# Designing a nanobody against serine/threonine-protein kinase TOR-like

Target, serine/threonine-protein kinase TOR-like (possibly a single domain of it): MHLLFPALIRLFKVDASVEVRRGAIKILTRLIPCVQVTGHISSLVHHLKLVLDGNKEELRKAAIDALHCLAHALGEDFTIFIPSIHKLMV

Starting nanobody, numbered sequentially along the chain: QVQLAESGGGLVQPGGSLRLSCSASGGFDGIYYFGWYRQAPGKQRELVASILRVLDPATNYADSVKGRFTISRDNVEKRVYLEMNNLKPEDTAVYYCNAYGGRQDYWGQGTQVTVSS

The predicted pose of the binder on its target:
Amino acid sequence: MHLLFPALIRLFKVDASVEVRRGAIKILTRLIPCVQVTGHISSLVHHLKLVLDGNKEELRKAAIDALHCLAHALGEDFTIFIPSIHKLMV
Amino acid sequence: QVQLAESGGGLVQPGGSLRLSCSASGGFDGIYYFGWYRQAPGKQRELVASILRVLDPATNYADSVKGRFTISRDNVEKRVYLEMNNLKPEDTAVYYCNAYGGRQDYWGQGTQVTVSS
Repeated sequence: MHLLFPALIRLFKVDASVEVRRGAIKILTRLIPCVQVTGHISSLVHHLKLVLDGNKEELRKAAIDALHCLAHALGEDFTIFIPSIHKLMV
Repeated sequence: QVQLAESGGGLVQPGGSLRLSCSASGGFDGIYYFGWYRQAPGKQRELVASILRVLDPATNYADSVKGRFTISRDNVEKRVYLEMNNLKPEDTAVYYCNAYGGRQDYWGQGTQVTVSS
């Protein structure tokens, strides 16, 4: 767990193929409800936002799912990071 | 079940303008992502423009349409628009509205845009 999120983040922000990067984000989305993410929230949000600022539509869709999954898992604590996504969930 | 309906397609001369509209029934407010895609005969469907509800930068455009097309989202009227200006023959295609939310894609039936003299 300690090394899992840094390893996944490296996969979705480097020069890996779109398919590898998309897969890493999808794995992250499946893990968020199953593991403790509190030590990694700022890093996850930052790097998912960088994917949204990019130009790869498949990755952007996957990043949106991951961000909404984080917001759901964190509830009101997520509002510190992206309050507009949290409002969509309610 | 979200249902999407496109309108505003038609025949237009090069340099002309069209405005496509997409309405969503059954869940507009829960949709975080809308996109316009197009498919010309013999080609694969391609992204034209997309818009996120709440994040900045909210919009993304294909290089071939930057500066000519504008996507917008109206949360009051529950519609997404594609304003197409300075149209070219290569813009001829069926244009599809796409909505993405809850790990599901929704697609409209498409509206034909034909740019010809």

All structures and binding outcomes here are computed predictions rather than measurements.

## CDR3 opposite the target's helix

Is the D105N variant predicted to be a better binder than the starting design? No, it is predicted to be far worse. The binder's D105, in CDR3, forms a salt bridge with the target's K61. Asparagine is nearly the same size but neutral, and the variant cannot be placed reliably on the target, which suggests that the charge matters.

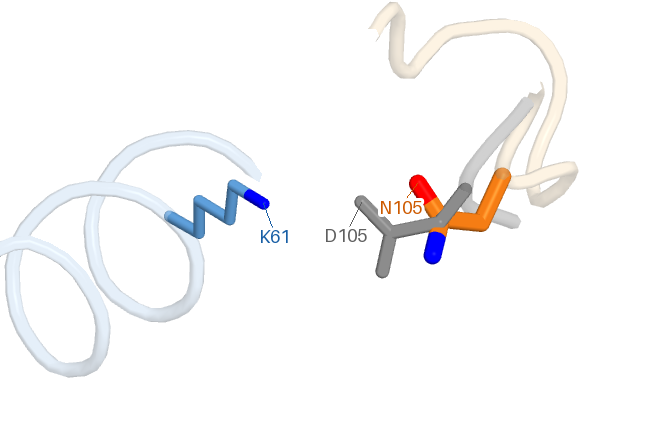
D105N laid onto the earlier pose near K61, with the old side chain gray, the new one orange and the target blue. Here and below, any dashes link polar atoms that lie close in one sampled model; the description keeps to bonds found in a majority of the models.

Is binding gained or reduced with Y100W? It is sharply reduced in the prediction. The binder's Y100, also in CDR3, lies against the target's K61 and D65 and hydrogen-bonds to D65. Tryptophan is bulkier and lacks the hydroxyl, and either difference might explain why no dependable complex emerges.

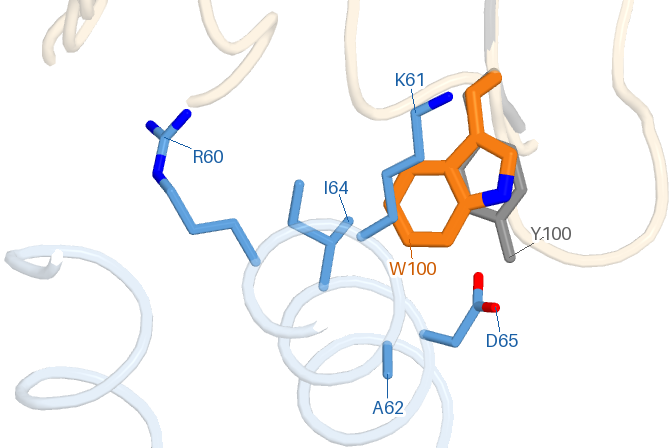
Y100W laid onto the earlier pose, with the target's R60, K61, I64 and D65.

## The binder's tyrosines and position 56

What about Y32E+Y33F+R53S: good idea or bad idea for binding? Bad idea, as predicted binding drops steeply. In the binder's CDR1, Y32 rests on the target's I64 and H68, while Y33 hydrogen-bonds to E57 and covers E57, K61 and I64. The binder's R53, in CDR2, only grazes the target's L88. The variant has no trustworthy placement, and this step cannot assign blame among the three mutations.

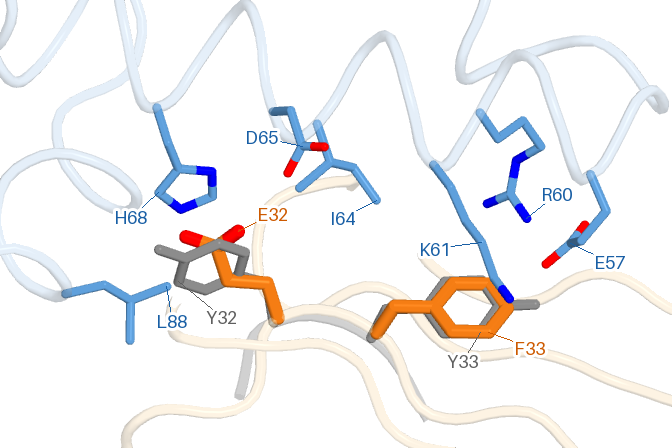
Y33F and Y32E laid onto the earlier pose, with the target's E57, K61, I64 and H68.

Does the Y100F variant lose affinity for the target? Yes, it is predicted to, though less severely than Y100W. Phenylalanine keeps the ring and removes only the hydroxyl. How this variant sits is uncertain, but the comparison suggests that the hydrogen bond to the target's D65 contributes something the ring alone cannot.

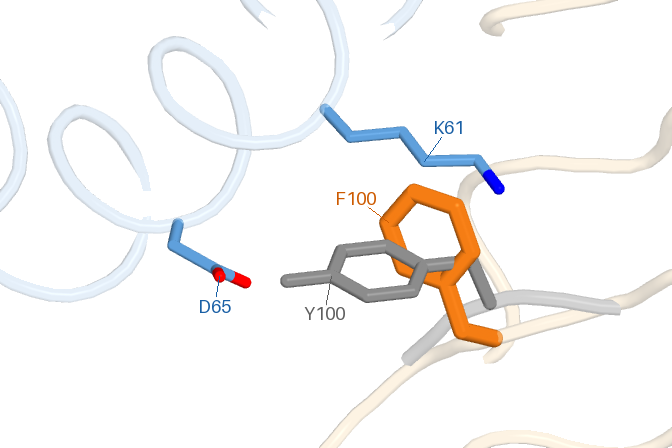
Y100F laid onto the earlier pose, with the target's K61 and D65.

Should we expect D56T to leave binding intact, or change it? Expect a change for the worse. The binder's D56, in CDR2, has no lasting contact with the target, and the variant's placement is unresolved, so contacts do not explain the result. The starting design remains the current lead.

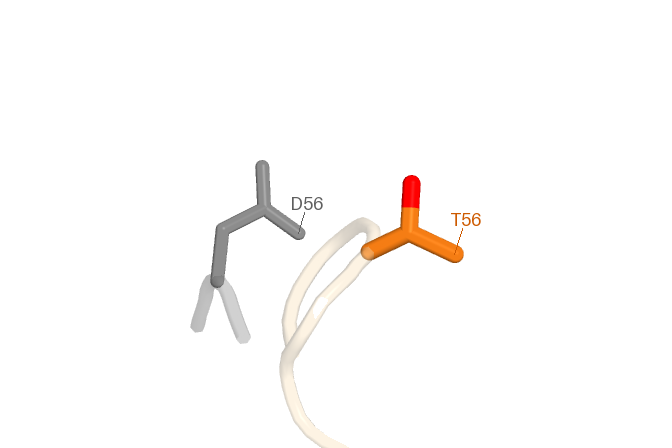
D56T laid onto the earlier pose, with no target residue close enough to draw.

## Positions 32 and 33 in CDR1

Is binding to the target worse or better with Y32Q? It is predicted to be better. Where the tyrosine touches the target's I64 and H68, glutamine touches I64 and L88, and the binder's L52 loses its own contact with I64. A slimmer, flexible side chain may fit here more easily, although the contacts show no obvious gain. The Y32Q variant becomes the current lead.

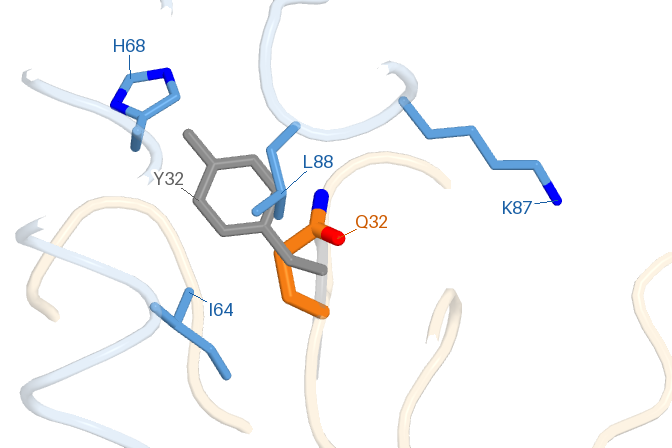
Y32Q with the target's I64, H68 and L88.

Is the Y33L variant predicted to improve on the current lead? No, it comes out far worse. The binder's Y33 hydrogen-bonds to the target's E57 and leans on both E57 and K61. Leucine offers a hydrophobic surface but has neither the flat ring nor a hydrogen-bonding group, which may be why it yields no reliable complex.

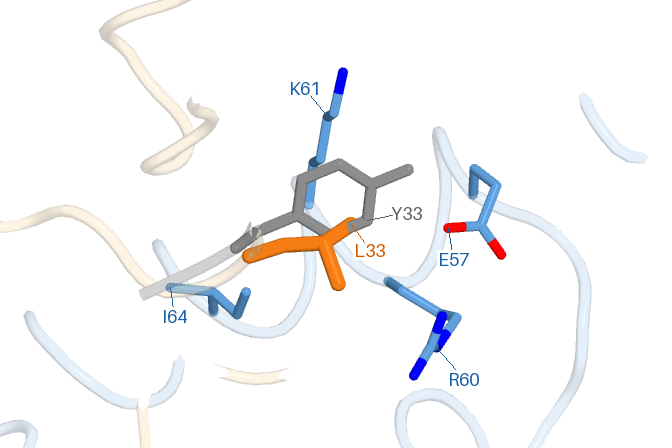
Y33L laid onto the earlier pose, with the target's E57, K61 and I64.

Is binding gained or reduced with Q32I? The prediction is a large reduction, with no convincing bound arrangement. Because the binder's Q32 touches the target's I64 and L88, a hydrophobic replacement might seem natural. But isoleucine branches next to the backbone and has no polar tip, unlike both glutamine and tyrosine, and either feature could make it a poor fit.

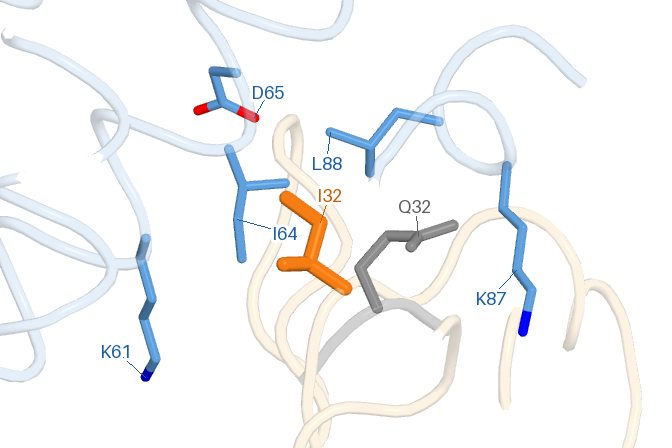
Q32I laid onto the earlier pose, with the target's I64 and L88.

And Y33N, good idea or bad idea? Bad idea, with a steep fall in predicted binding and no settled position on the target. Asparagine can donate a hydrogen bond, but it is probably too short to reach the target's E57 and cover K61 as tyrosine does. Together with Y33L, this suggests that position 33 needs both a broad surface and a well-placed polar group.

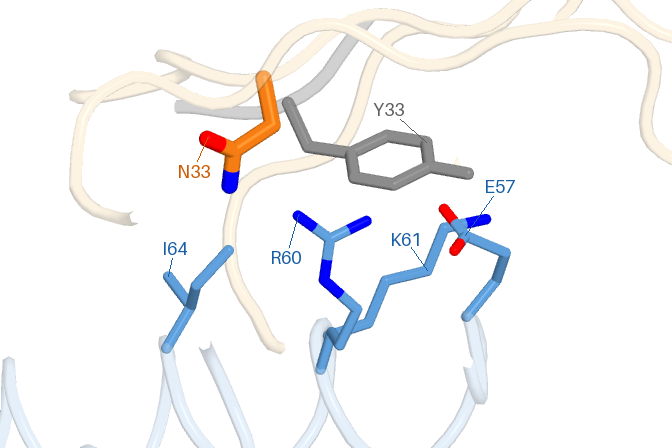
Y33N laid onto the earlier pose, with the target's E57 and K61.

Does the Y33R+D56N+D105E variant lose affinity? Yes, the predicted loss is large. Arginine replaces the binder's Y33 ring with a positive charge that could attract the target's E57 but repel K61. Glutamate at 105 keeps the charge used in the K61 salt bridge but lengthens the side chain, and D56N alters a residue with no regular target contact. The complex is too uncertain to show which matters most.

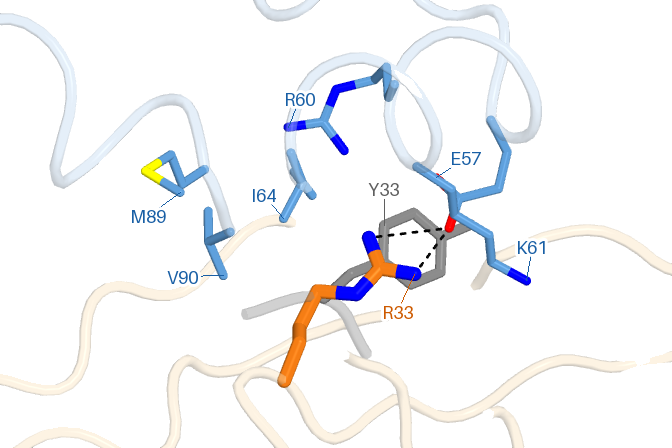
Y33R with the target's E57, R60, K61 and I64.

## CDR2 and the target's hydrophobic residues

Should we expect V54I to leave binding intact, or change it? Expect a change for the better. In CDR2, the binder's V54 sits against the target's I85 and L88, whereas isoleucine meets K87 and L88. The extra carbon plausibly fills the space beside the leucine and the lysine's hydrocarbon stem more fully. V54I joins Y32Q in the current lead.

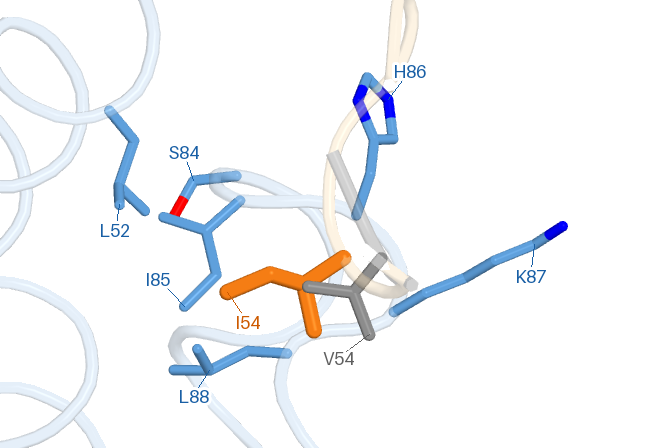
V54I with the target's I85, K87 and L88.

Is binding worse or better with R53L+I54V+R103G? It is predicted to be much worse, and the binder moves on the target. Leucine at 53 loses the arginine's faint contact with the target's V90, and glycine at 103, in CDR3, gives up the contact with D65. Valine at 54 leaves the target's K87 and L88 and only brushes I64, L67 and H68. All three positions lose contact, so none can be singled out.

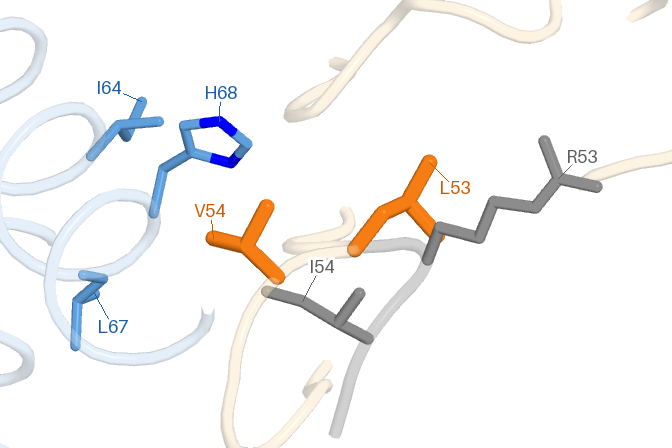
I54V and R53L, with the old binder laid onto the new pose beside the target's I64, L67 and H68.

Is the L52F variant predicted to be the better binder here? No, it is predicted to be worse. In the current lead, the binder's L52, in CDR2, touches the target's L52, R60 and I64, and phenylalanine keeps only the latter two. The binder also repositions: its Q32 gains a hydrogen bond to the target's H68, its R53 meets L88 and its I54 meets I64, but its S50 loses a hydrogen bond to R60. The larger ring may push the binder out of a more favorable fit, despite the new contacts.

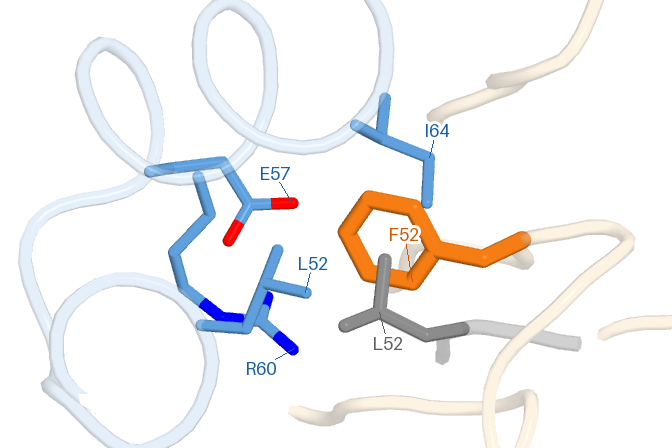
L52F with the target's L52, R60 and I64.

## Around the target's charged helix face

Is binding gained or reduced with S50A+Y100W+D105E? Predicted binding is greatly reduced, and no clear docking emerges. Alanine removes the hydroxyl through which the binder's S50, in CDR2, bonds to the target's E57 and R60. The other mutations alter the partners of the target's D65 and K61. Y100W alone already gives a large predicted loss, so we learn little about S50A or D105E.

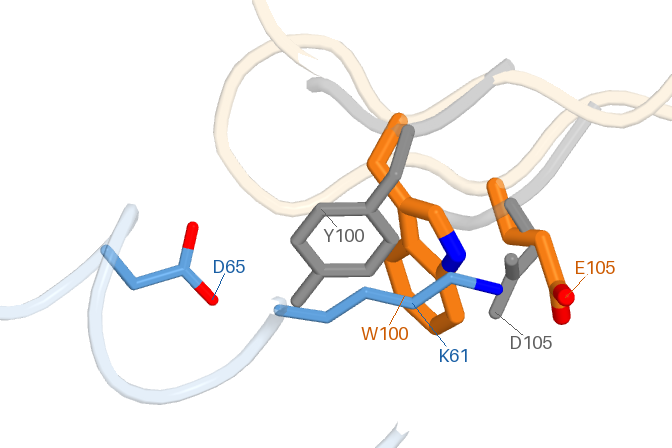
Y100W and D105E laid onto the earlier pose, with the target's K61 and D65.

Would R53Y+I54V+Y100R be a good idea or a bad one? A bad one by prediction, with binding far weaker and the placement in doubt. The binder's R53 only skims the target's V90, while I54V undoes a favorable mutation beside K87 and L88. Y100R removes the ring and hydroxyl that engage the target's K61 and D65. That last change is a plausible cause, but this step does not isolate it.

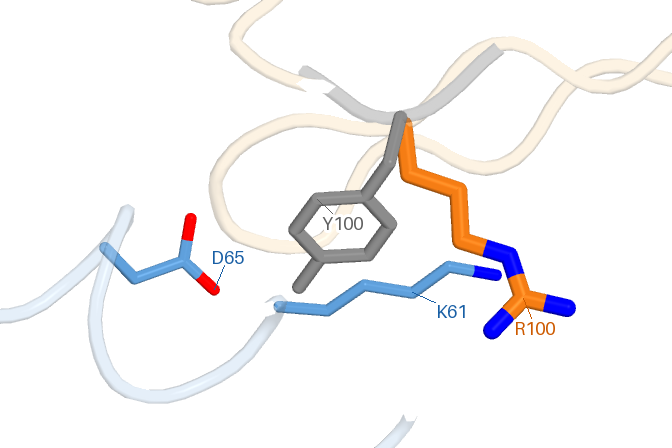
Y100R laid onto the earlier pose, with the target's K61 and D65.

Does the G102L variant lose affinity? No, predicted affinity is about the same. The binder's G102, in CDR3, has no persistent target contact. Leucine reaches the target's H68, and the binder's R103 gains a backbone hydrogen bond to D65. There seems to be room for a side chain, but added contacts need not bring a benefit, and the mutation is not kept.

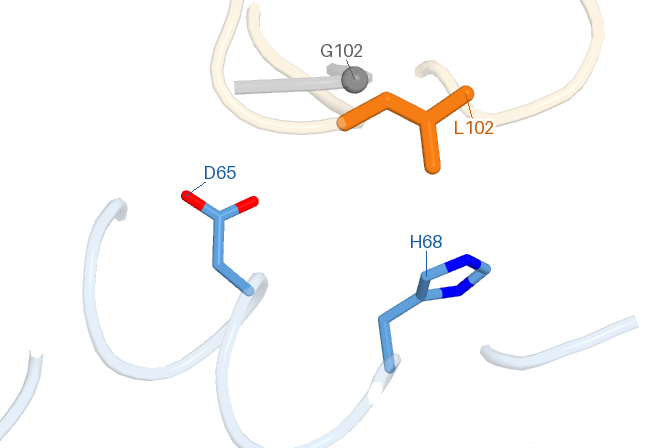
G102L with the target's D65 and H68.

Should we expect Y100R on its own to leave binding intact, or change it? Expect a large change for the worse, with no credible bound position. Arginine could in principle pair with the target's D65, but it would also bring positive charge near K61 and cannot reproduce tyrosine's ring. With tryptophan and phenylalanine also predicted to bind less well, this site appears to need tyrosine's particular shape and hydroxyl.

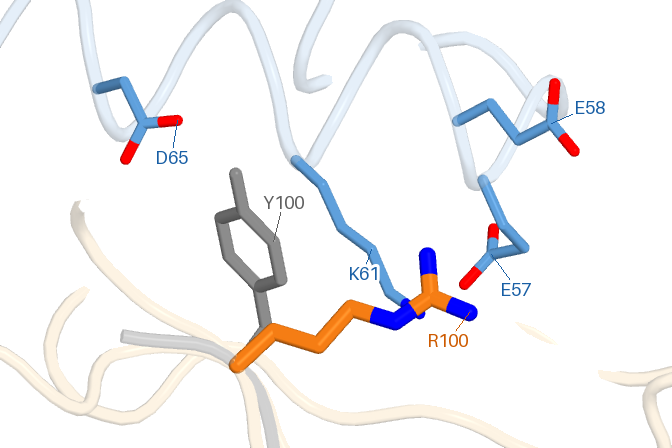
Y100R laid onto the earlier pose, with the target's E57, E58, K61 and D65.

## CDR2 around binder position 52

Is binding worse or better with L52I? Neither, as the prediction is essentially unchanged. Isoleucine stays against the target's R60 and I64 and, like phenylalanine, loses touch with the target's L52. That contact therefore seems dispensable, which points to bulk as the likelier problem with L52F. The current lead keeps its leucine.

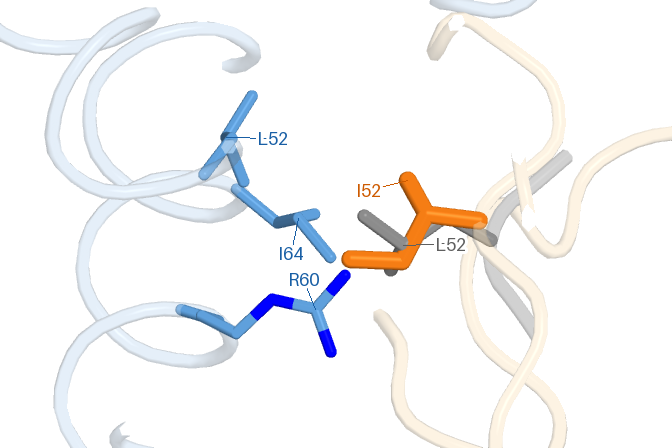
L52I with the target's L52, R60 and I64.

Is the L52T+D56G+A58R variant predicted to be the better binder? Yes, it is predicted to be better. Where the binder's A58 only grazes the target's R60, arginine lies along K49, L52 and D53 and forms a salt bridge with D53, despite the like charge of K49 nearby. Threonine at 52 retains only light contact with the target's R60 and I64, and position 56 still makes no steady contact as glycine.

Elsewhere in CDR2, the binder's I54 gains the target's L67, and its L55 gains V45 and L67. A smaller residue at 52 and a flexible glycine may let the loop settle while the arginine anchors it, but no mutation can be credited separately. All three are carried forward.

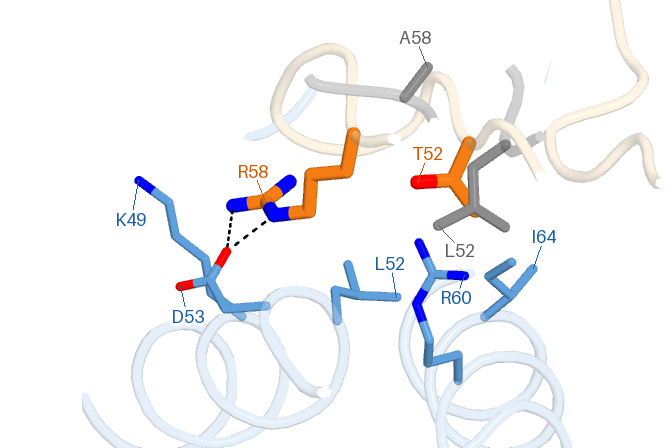
A58R and L52T with the target's K49, L52, D53, R60 and I64.

## What this target wants from a binder

The best design overall carries Y32Q+L52T+V54I+D56G+A58R. It is predicted to bind far better than the starting nanobody, with moderate confidence in the modelled interface.

Final sequence: QVQLAESGGGLVQPGGSLRLSCSASGGFDGIQYFGWYRQAPGKQRELVASITRILGPRTNYADSVKGRFTISRDNVEKRVYLEMNNLKPEDTAVYYCNAYGGRQDYWGQGTQVTVSS

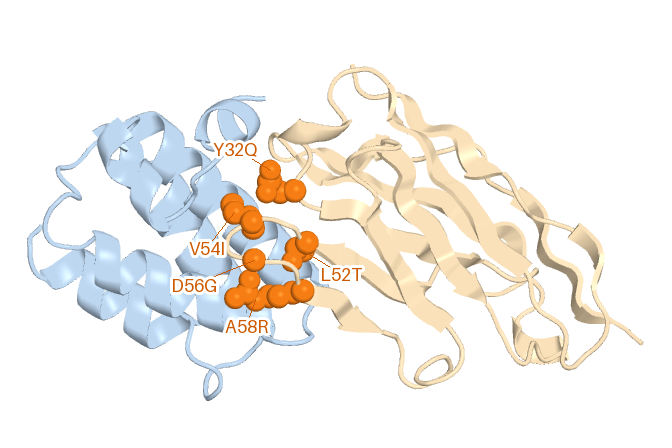
The whole final complex, with the target pale blue, the binder pale orange and the side chains that differ from the start as orange spheres.

The predictions favor preserving the polar network around the target's helical residues E57, R60, K61 and D65. The best-supported binder residues are tyrosine at 33 for E57, tyrosine at 100 for D65 and aspartate at 105 for K61. In the final model, the binder's S50 and N60 also hydrogen-bond to E57, S50 bonds to R60, Y37 and N98 bond to K61, and R103 makes a backbone hydrogen bond to D65, though none of these is tested alone.

Around this core, the predictions favor glutamine at binder position 32, beside the target's L88, and hydrophobic side chains at 54 and 55. The binder's I54 and L55 together cover the target's V45, K49, L52, L67, F81 and I82. Arginine at 58, paired with the target's D53, is favored as part of a set with threonine at 52 and glycine at 56.

The predictions argue against replacing the tyrosines at binder positions 33 and 100 or neutralizing D105. They also disfavor isoleucine at 32, a bulky ring at 52 and threonine at 56. The modelled gains come from adjusting the loops around the polar core while leaving that core in place.